Client: The target is the flagellar secretion chaperone FliS from an unclassified Lentisphaerota bacterium.

Target sequence: MAKRIIDSYQTIQRNTASPGQRVIMVYNAIVKNLNIASEAFGQADPQRFETINNSIQLADKLILELQLALDRERGGEVAKNLSDLYSFWREHLSGANAEKNPKKIDEVLKMAQELTNSWVEAEKQTRKS

Starting minibinder: MSERERLKGLTDEDLEVIAAREILMGPGDPRESAEEVARFLEEQGLPEVAARFRKIVEEMLSQ

Predicted structure:
Amino acid sequence: MAKRIIDSYQTIQRNTASPGQRVIMVYNAIVKNLNIASEAFGQADPQRFETINNSIQLADKLILELQLALDRERGGEVAKNLSDLYSFWREHLSGANAEKNPKKIDEVLKMAQELTNSWVEAEKQTRKS
Amino acid sequence: MSERERLKGLTDEDLEVIAAREILMGPGDPRESAEEVARFLEEQGLPEVAARFRKIVEEMLSQ
């Protein structure tokens, strides 16, 4: 039932996506690439470190896009705290790549997944109002 | 180096970053904003790059 209603909206969806939906789309891409990097550590592929490097670098660039999209004037303290968190994620991922440390990747991945879930839940509440 | 040569050399990683930027910052509907970028690439004579970009955007929007 709900899937059919959503499909109908996708057919008519030429409307602007909400700010929350836009952020969720980019978070999903970040989580995807961090999962690729994390999973590559468990592979016997001799090119796994190239995969890890490329996936981390892409995730890093995507986090920067989120950081640059923040509206510091309208978001105030929340925007500042989120910007600091993104800076921490980027530093942590840089360290993970340099040290080849999958634990650091998994830590950022967990935080990104938790925030993605929070954005999705907040978006559901907004759509019902 | 010419703009067309630079655009021809864009990797799928580069295109994903461009797609994310359009989704976050683009005017109006993210799908329409991204399609304008794809049409621009076609106008530059780069239909294969435009096709890759459209696929990347489709994947991001379908998540």
């Amino acid at each position: 039932m709900a899937k059919r209603i959503i499909d109908s909206y996708q057919t008519i969806q030429r409307n602007t996506a909400s700010p929350g939906q836009r952020v969720i789309m980019v978070y999903n891409a970040i989580v995807k690439n961090l999962n690729i990097a994390s999973e590559a550590f468990g592979q016997a592929d001799p090119q796994r470190f190239e995969t890890i490097n490329n996936s981390i670098q892409l995730a890093d660039k995507l986090i920067l896009e989120l950081q640059l999209a923040l509206d510091r004037e309208r978001g105030g303290e929340v925007a500042k705290n989120l910007s600091d968190l993104y800076s921490f994620w980027r530093e942590h991922l840089s360290g993970a790549n340099a040290e080849k440390n999958p634990k650091k990747i998994d830590e950022v991945l967990k935080m990104a997944q938790e925030l993605t879930n929070s954005w999705v839940e907040a978006e559901k509440q907004t759509r019902k109002s | 180096m010419s703009e067309r040569e630079r655009l021809k050399g864009l990797t799928d990683e580069d295109l994903e970053v461009i797609a994310a930027r359009e989704i976050l910052m683009g005017p109006g509907d993210p799908r329409e904003s991204a399609e304008e970028v794809a049409r621009f690439l076609e106008e530059q004579g780069l239909p294969e790059v435009a096709a890759r970009f459209r696929k990347i955007v489709e994947e991001m929007l379908s998540q």

Consultant: Every structure and outcome here is predicted by computation rather than measured.

Client: The first candidate makes the binder mutations Glu16Asn and Ala20Met. Glu16 rests against the target's Leu58, and Ala20 against its Val26. How does it fare?

Consultant: The calculation strongly disfavors it and finds no reliable binding arrangement. Methionine may be too bulky, but the pair cannot show which mutation is responsible. The starting design remains the template, the best design so far.

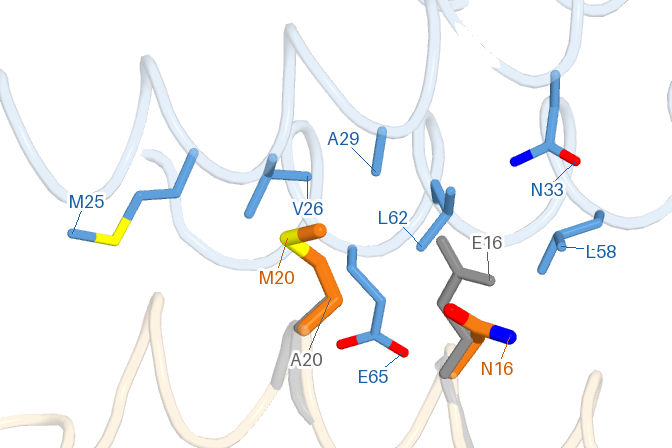
Binder mutations Glu16Asn and Ala20Met are overlaid on the earlier pose near target Val26 and Leu58, with old side chains gray, new ones orange and target residues blue. Only one of the repeated predictions is pictured each time, with dashes for its possible hydrogen bonds; the text follows the consensus of the predictions, so the two can differ.

Client: What about Glu16Thr alone, at that second-helix contact with the target's Leu58?

Consultant: It is expected to enhance affinity, and it becomes the template. Threonine still touches Leu58. Its small, uncharged side chain carries a methyl group, which probably suits a hydrophobic neighbor better than a carboxylate does.

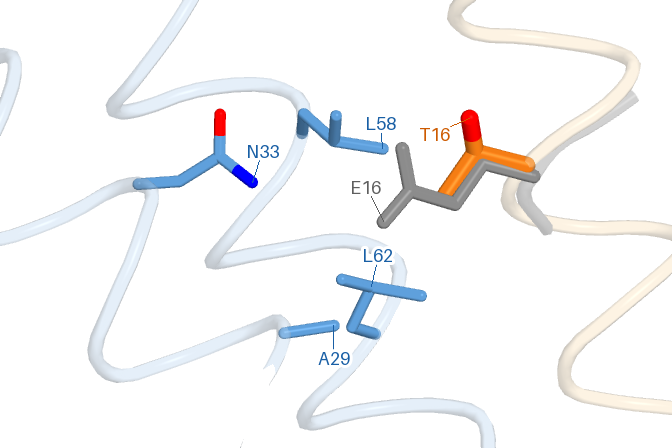
Binder mutation Glu16Thr is shown with target Ala29, Asn33, Leu58 and Leu62.

Client: Next come Ala20Glu and Arg21Lys in the same helix. Ala20 meets the target's Val26, while Arg21 lies against its Glu65 and forms a salt bridge.

Consultant: This pair is heavily disfavored, with no trustworthy pose. Burying a charge beside valine is probably costly, and lysine, though still positive, may not reproduce arginine's reach. Either could contribute.

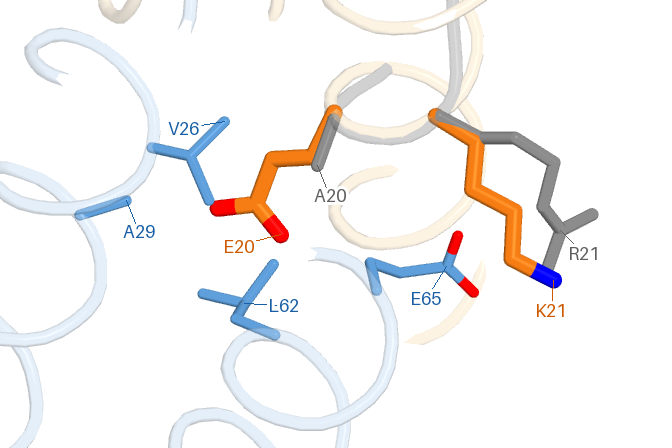
Binder mutations Ala20Glu and Arg21Lys are overlaid on the earlier pose near target Val26, Leu62 and Glu65.

Client: And Leu24Gln with Pro30Asn? Leu24, in the second helix, nestles among the target's Val23, Val26, Glu65, Leu66 and Ala69. Pro30, in the third, touches the target's Ala17 and Arg22.

Consultant: Expected affinity is greatly reduced, and the binder cannot be placed with confidence. Both mutations put polar amides where nonpolar side chains were, so lost hydrophobic packing is a plausible cause.

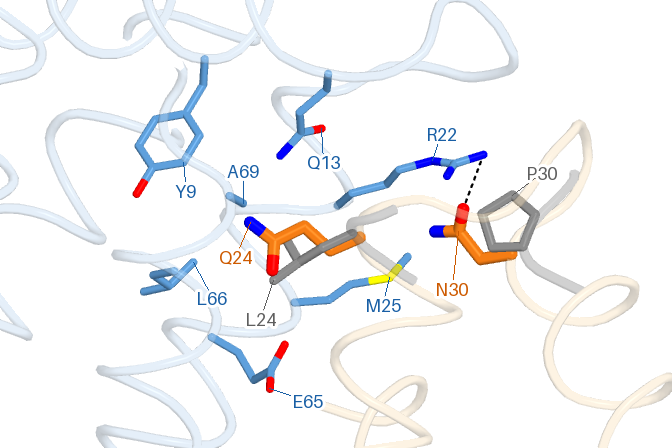
Binder mutations Leu24Gln and Pro30Asn appear with target Arg22, Glu65, Leu66 and Ala69.

Client: Suppose only the leucine in that cluster changes, as Leu24Asn?

Consultant: That is strongly disfavored too, again without a dependable pose. One mutation here is enough to upset the predicted complex, probably because asparagine is too polar for this largely hydrophobic pocket.

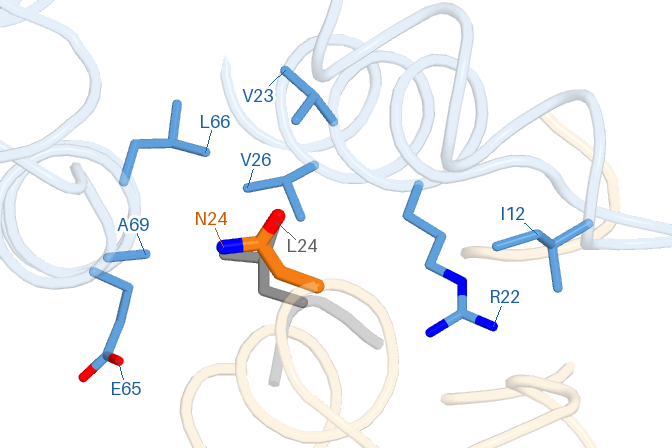
Binder mutation Leu24Asn is shown with target Val23, Val26, Leu66 and Ala69.

Client: How does Leu24Ile do in the same pocket?

Consultant: It is expected to reduce affinity sharply. Isoleucine keeps the target's Val26, Glu65 and Leu66 but loses Val23 and Ala69. It matches leucine in size while branching closer to the backbone, which suggests that shape matters as well as hydrophobicity.

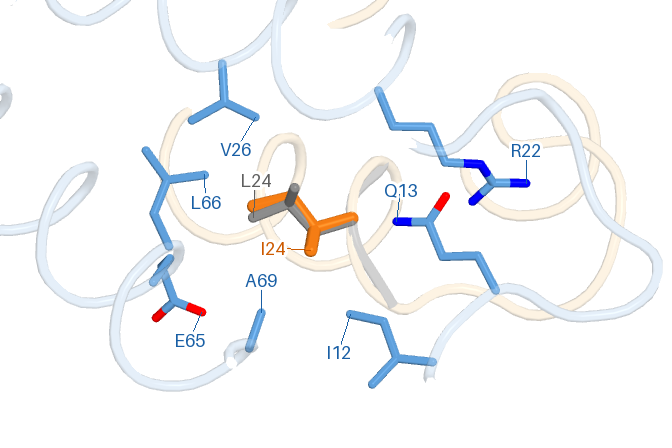
Binder mutation Leu24Ile appears with target Val26, Glu65, Leu66 and Ala69.

Client: Earlier in the second helix, Glu13 leans on the target's Leu58. What does Glu13Asn do?

Consultant: The calculation favors it, so Asn13 joins Thr16 in the template. Asparagine retains the Leu58 contact and adds a hydrogen bond to the backbone of the target's Asn54, which may help secure this end of the helix.

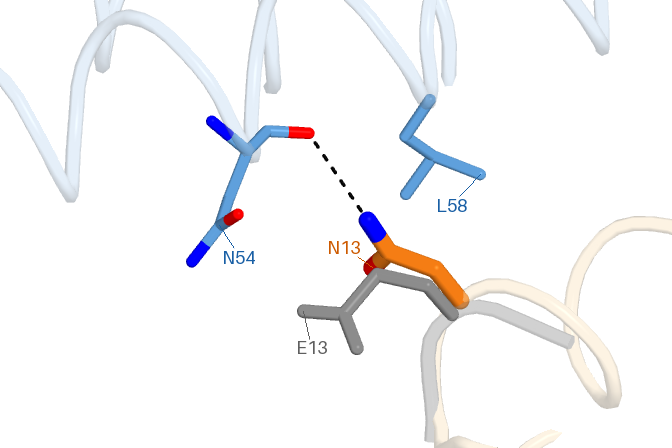
Binder mutation Glu13Asn is shown with target Asn54 and Leu58.

Client: Another candidate combines Phe40Glu and Leu61Ile. Phe40, in the third helix, has no lasting contact with the target. Leu61, in the fourth, touches the target's Met25.

Consultant: Together they are expected to enhance affinity, and both enter the template. Ile61 still meets that methionine, and Glu40 makes no consistent target contact. The contacts do not explain the gain, and neither mutation can be credited alone.

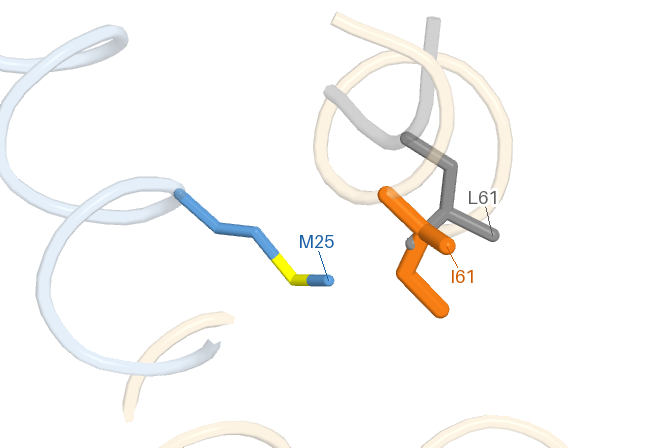
Binder mutation Leu61Ile appears with target Met25.

Client: What happens with Pro30Glu, where proline sits against the target's Ala17 and Arg22?

Consultant: Predicted affinity is essentially unchanged, so the template keeps proline. Glutamate touches the target's Ala17, hydrogen-bonds to that residue's backbone and to Thr16, and forms a salt bridge with Arg22. The cost of stripping water from a charge, or of losing proline's rigidity, may cancel these additions.

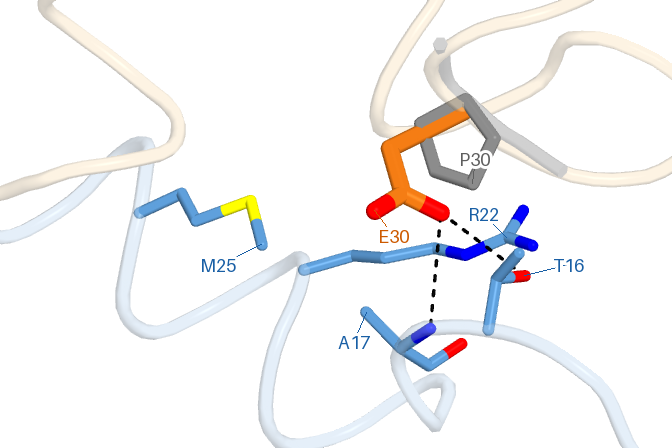
Binder mutation Pro30Glu is shown near target Thr16, Ala17 and Arg22, with the old binder overlaid on the new pose.

Client: Consider Asn13Asp with Ile23Arg. Asn13 engages the target's Asn54 backbone and Leu58, and Ile23, also in the second helix, lies against the target's Arg22 and Met25.

Consultant: The calculation disfavors this by a wide margin and yields no convincing complex. Aspartate lacks asparagine's side-chain hydrogen-bond donor, and the new arginine may be repelled by the target's Arg22. Their effects cannot be separated.

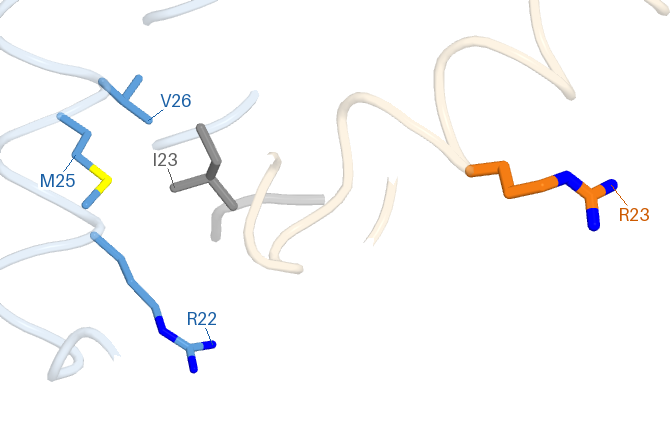
Binder mutation Ile23Arg is overlaid on the earlier pose near target Arg22, Met25 and Val26.

Client: What of Val17Asn with Ile23Lys? Val17, in the second helix, contacts the target's Lys61 and Glu65, and Ile23 its Arg22 and Met25.

Consultant: A large reduction in affinity is expected, and the binder's placement is uncertain. Charged target residues have hydrocarbon stems that nonpolar side chains can rest on. These mutations may sacrifice such packing, while lysine also brings a positive charge near Arg22.

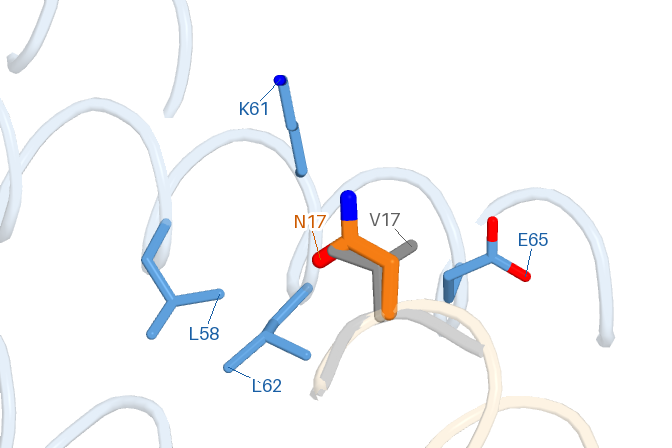
Binder mutation Val17Asn is overlaid on the earlier pose near target Lys61, Leu62 and Glu65.

Client: And Arg21Met with Leu24Phe? In this template Arg21 touches the target's Glu65, while Leu24 fills the pocket around the target's Val26 and Leu66.

Consultant: They are strongly disfavored, with no reliable pose to inspect. The aromatic ring may not fit where leucine does, though removing the positive charge near Glu65 could also matter.

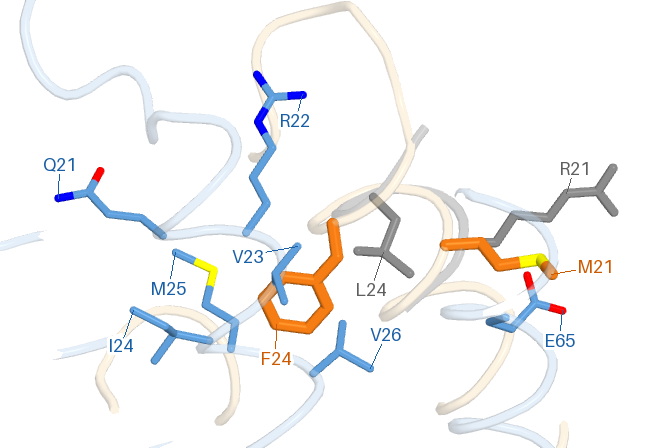
Binder mutations Arg21Met and Leu24Phe are overlaid on the earlier pose near target Val23, Val26 and Glu65.

Client: Ile61 rests on the target's Met25. How does Ile61Val compare?

Consultant: The calculation has no real preference, and isoleucine stays. Valine keeps the contact, while the binder's loop residue Asp29 picks up one with the target's Asn15. Position 61 seems to tolerate a slightly smaller aliphatic side chain.

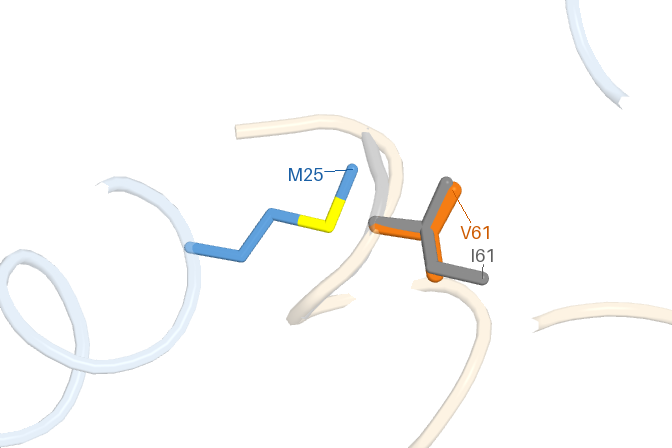
Binder mutation Ile61Val appears with target Met25.

Client: Now take Asp14Asn with Val17Arg, both in the second helix. Asp14 has no persistent target contact, and Val17 meets the target's Lys61 and Glu65.

Consultant: This is expected to reduce affinity greatly. Arg17 keeps both contacts and adds a salt bridge to Glu65, while Asn14 remains unengaged. However, the binder's Asn13 loses its hydrogen bond to the target's Asn54. The longer arginine may shift the helix, although a role for Asp14Asn cannot be excluded.

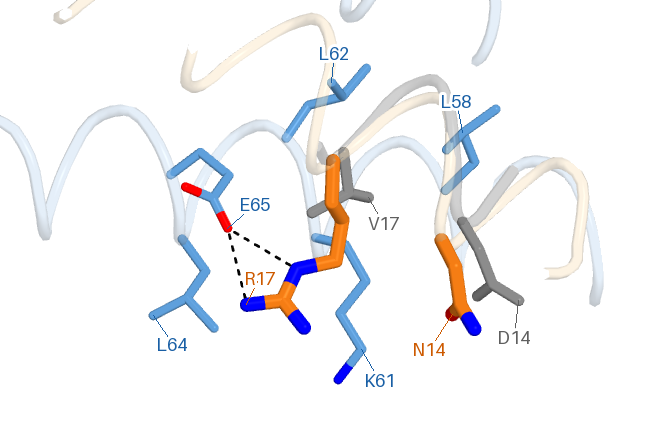
Binder mutations Asp14Asn and Val17Arg are shown with target Leu58, Lys61 and Glu65.

Client: Leu24 touches the target's Glu65 as well as Val23, Val26, Leu66 and Ala69. What about Leu24Arg?

Consultant: It is heavily disfavored by the calculation. Arginine retains only Val23 and Ala69 and makes no salt bridge with Glu65. Like the other replacements here, it apparently lacks leucine's combination of shape and hydrophobicity.

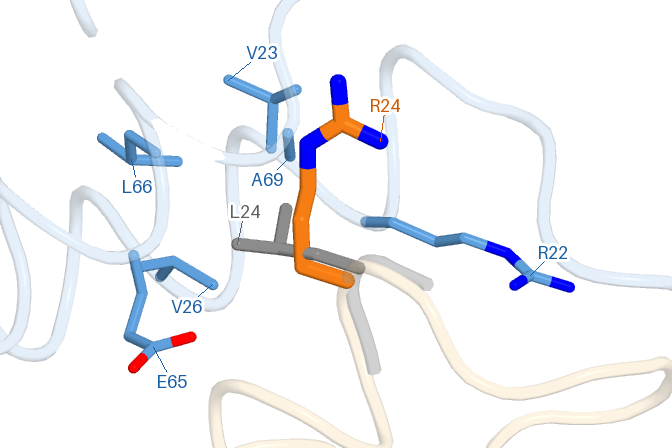
Binder mutation Leu24Arg appears with target Val23, Val26, Glu65, Leu66 and Ala69.

Client: And Ala20Met by itself, where alanine faces the target's Val26?

Consultant: Expected affinity falls steeply. Methionine reaches the target's Ala29 and Leu62 as well as Val26, but the binder's Ile61 loses touch with the target's Met25. The extra bulk probably wedges the surfaces apart.

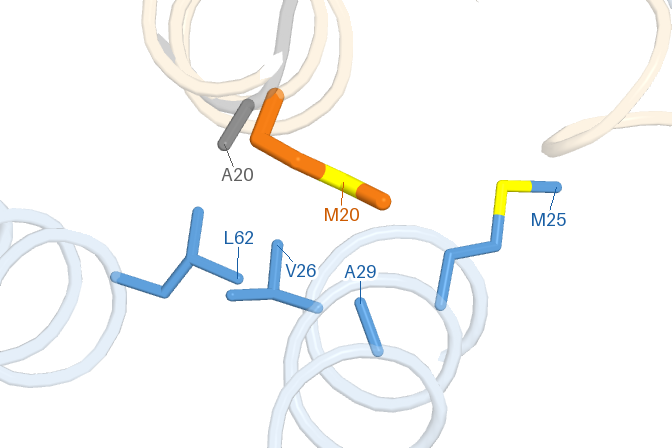
Binder mutation Ala20Met is shown with target Met25, Val26, Ala29 and Leu62.

Client: Which design comes out best overall?

Consultant: The template carrying Glu13Asn, Glu16Thr, Phe40Glu and Leu61Ile. It is strongly favored over the starting design, and its interface is predicted with confidence.

Final sequence: MSERERLKGLTDNDLTVIAAREILMGPGDPRESAEEVARELEEQGLPEVAARFRKIVEEMISQ

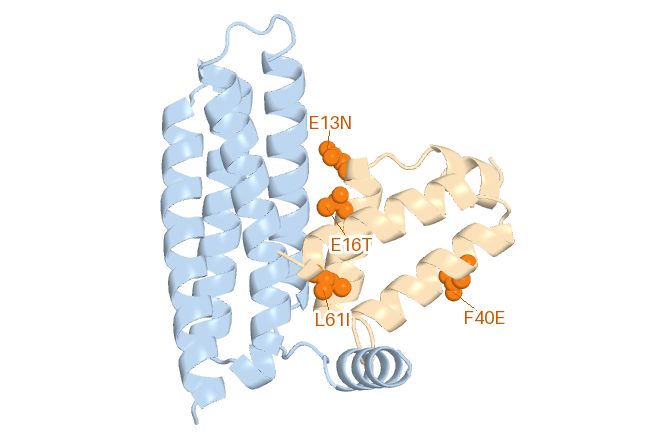
The final complex shows the target in pale blue and the binder in pale orange, with side chains that differ from the start as orange spheres.

Client: So what does this target want from a binder?

Consultant: The predictions favor a closely fitting helix with a mostly nonpolar face. At its center, the binder's Leu24 occupies the pocket formed by the target's Val23, Val26, Glu65, Leu66 and Ala69, and the small Ala20 sits against Val26. Near the target's Leu58, short neutral side chains are preferred to glutamate: threonine at binder position 16, and asparagine at 13, where it can hydrogen-bond to the target backbone.

The binder's Val17, Arg21 and Ile23 seem worth keeping, though that evidence comes only from paired mutations. Its loop glycines, Gly26 and Gly28, offer backbone hydrogen bonds to the target's Arg22. There is more freedom at binder position 30, which accepts proline or glutamate, and at 61, where isoleucine or valine covers the target's Met25.

The predictions argue against polar, charged or differently branched replacements for Leu24, against bulk at position 20 and, less certainly, against positive charge at 23. They also give little reason to pursue an extra salt bridge or packing contact when it comes at the expense of contacts elsewhere.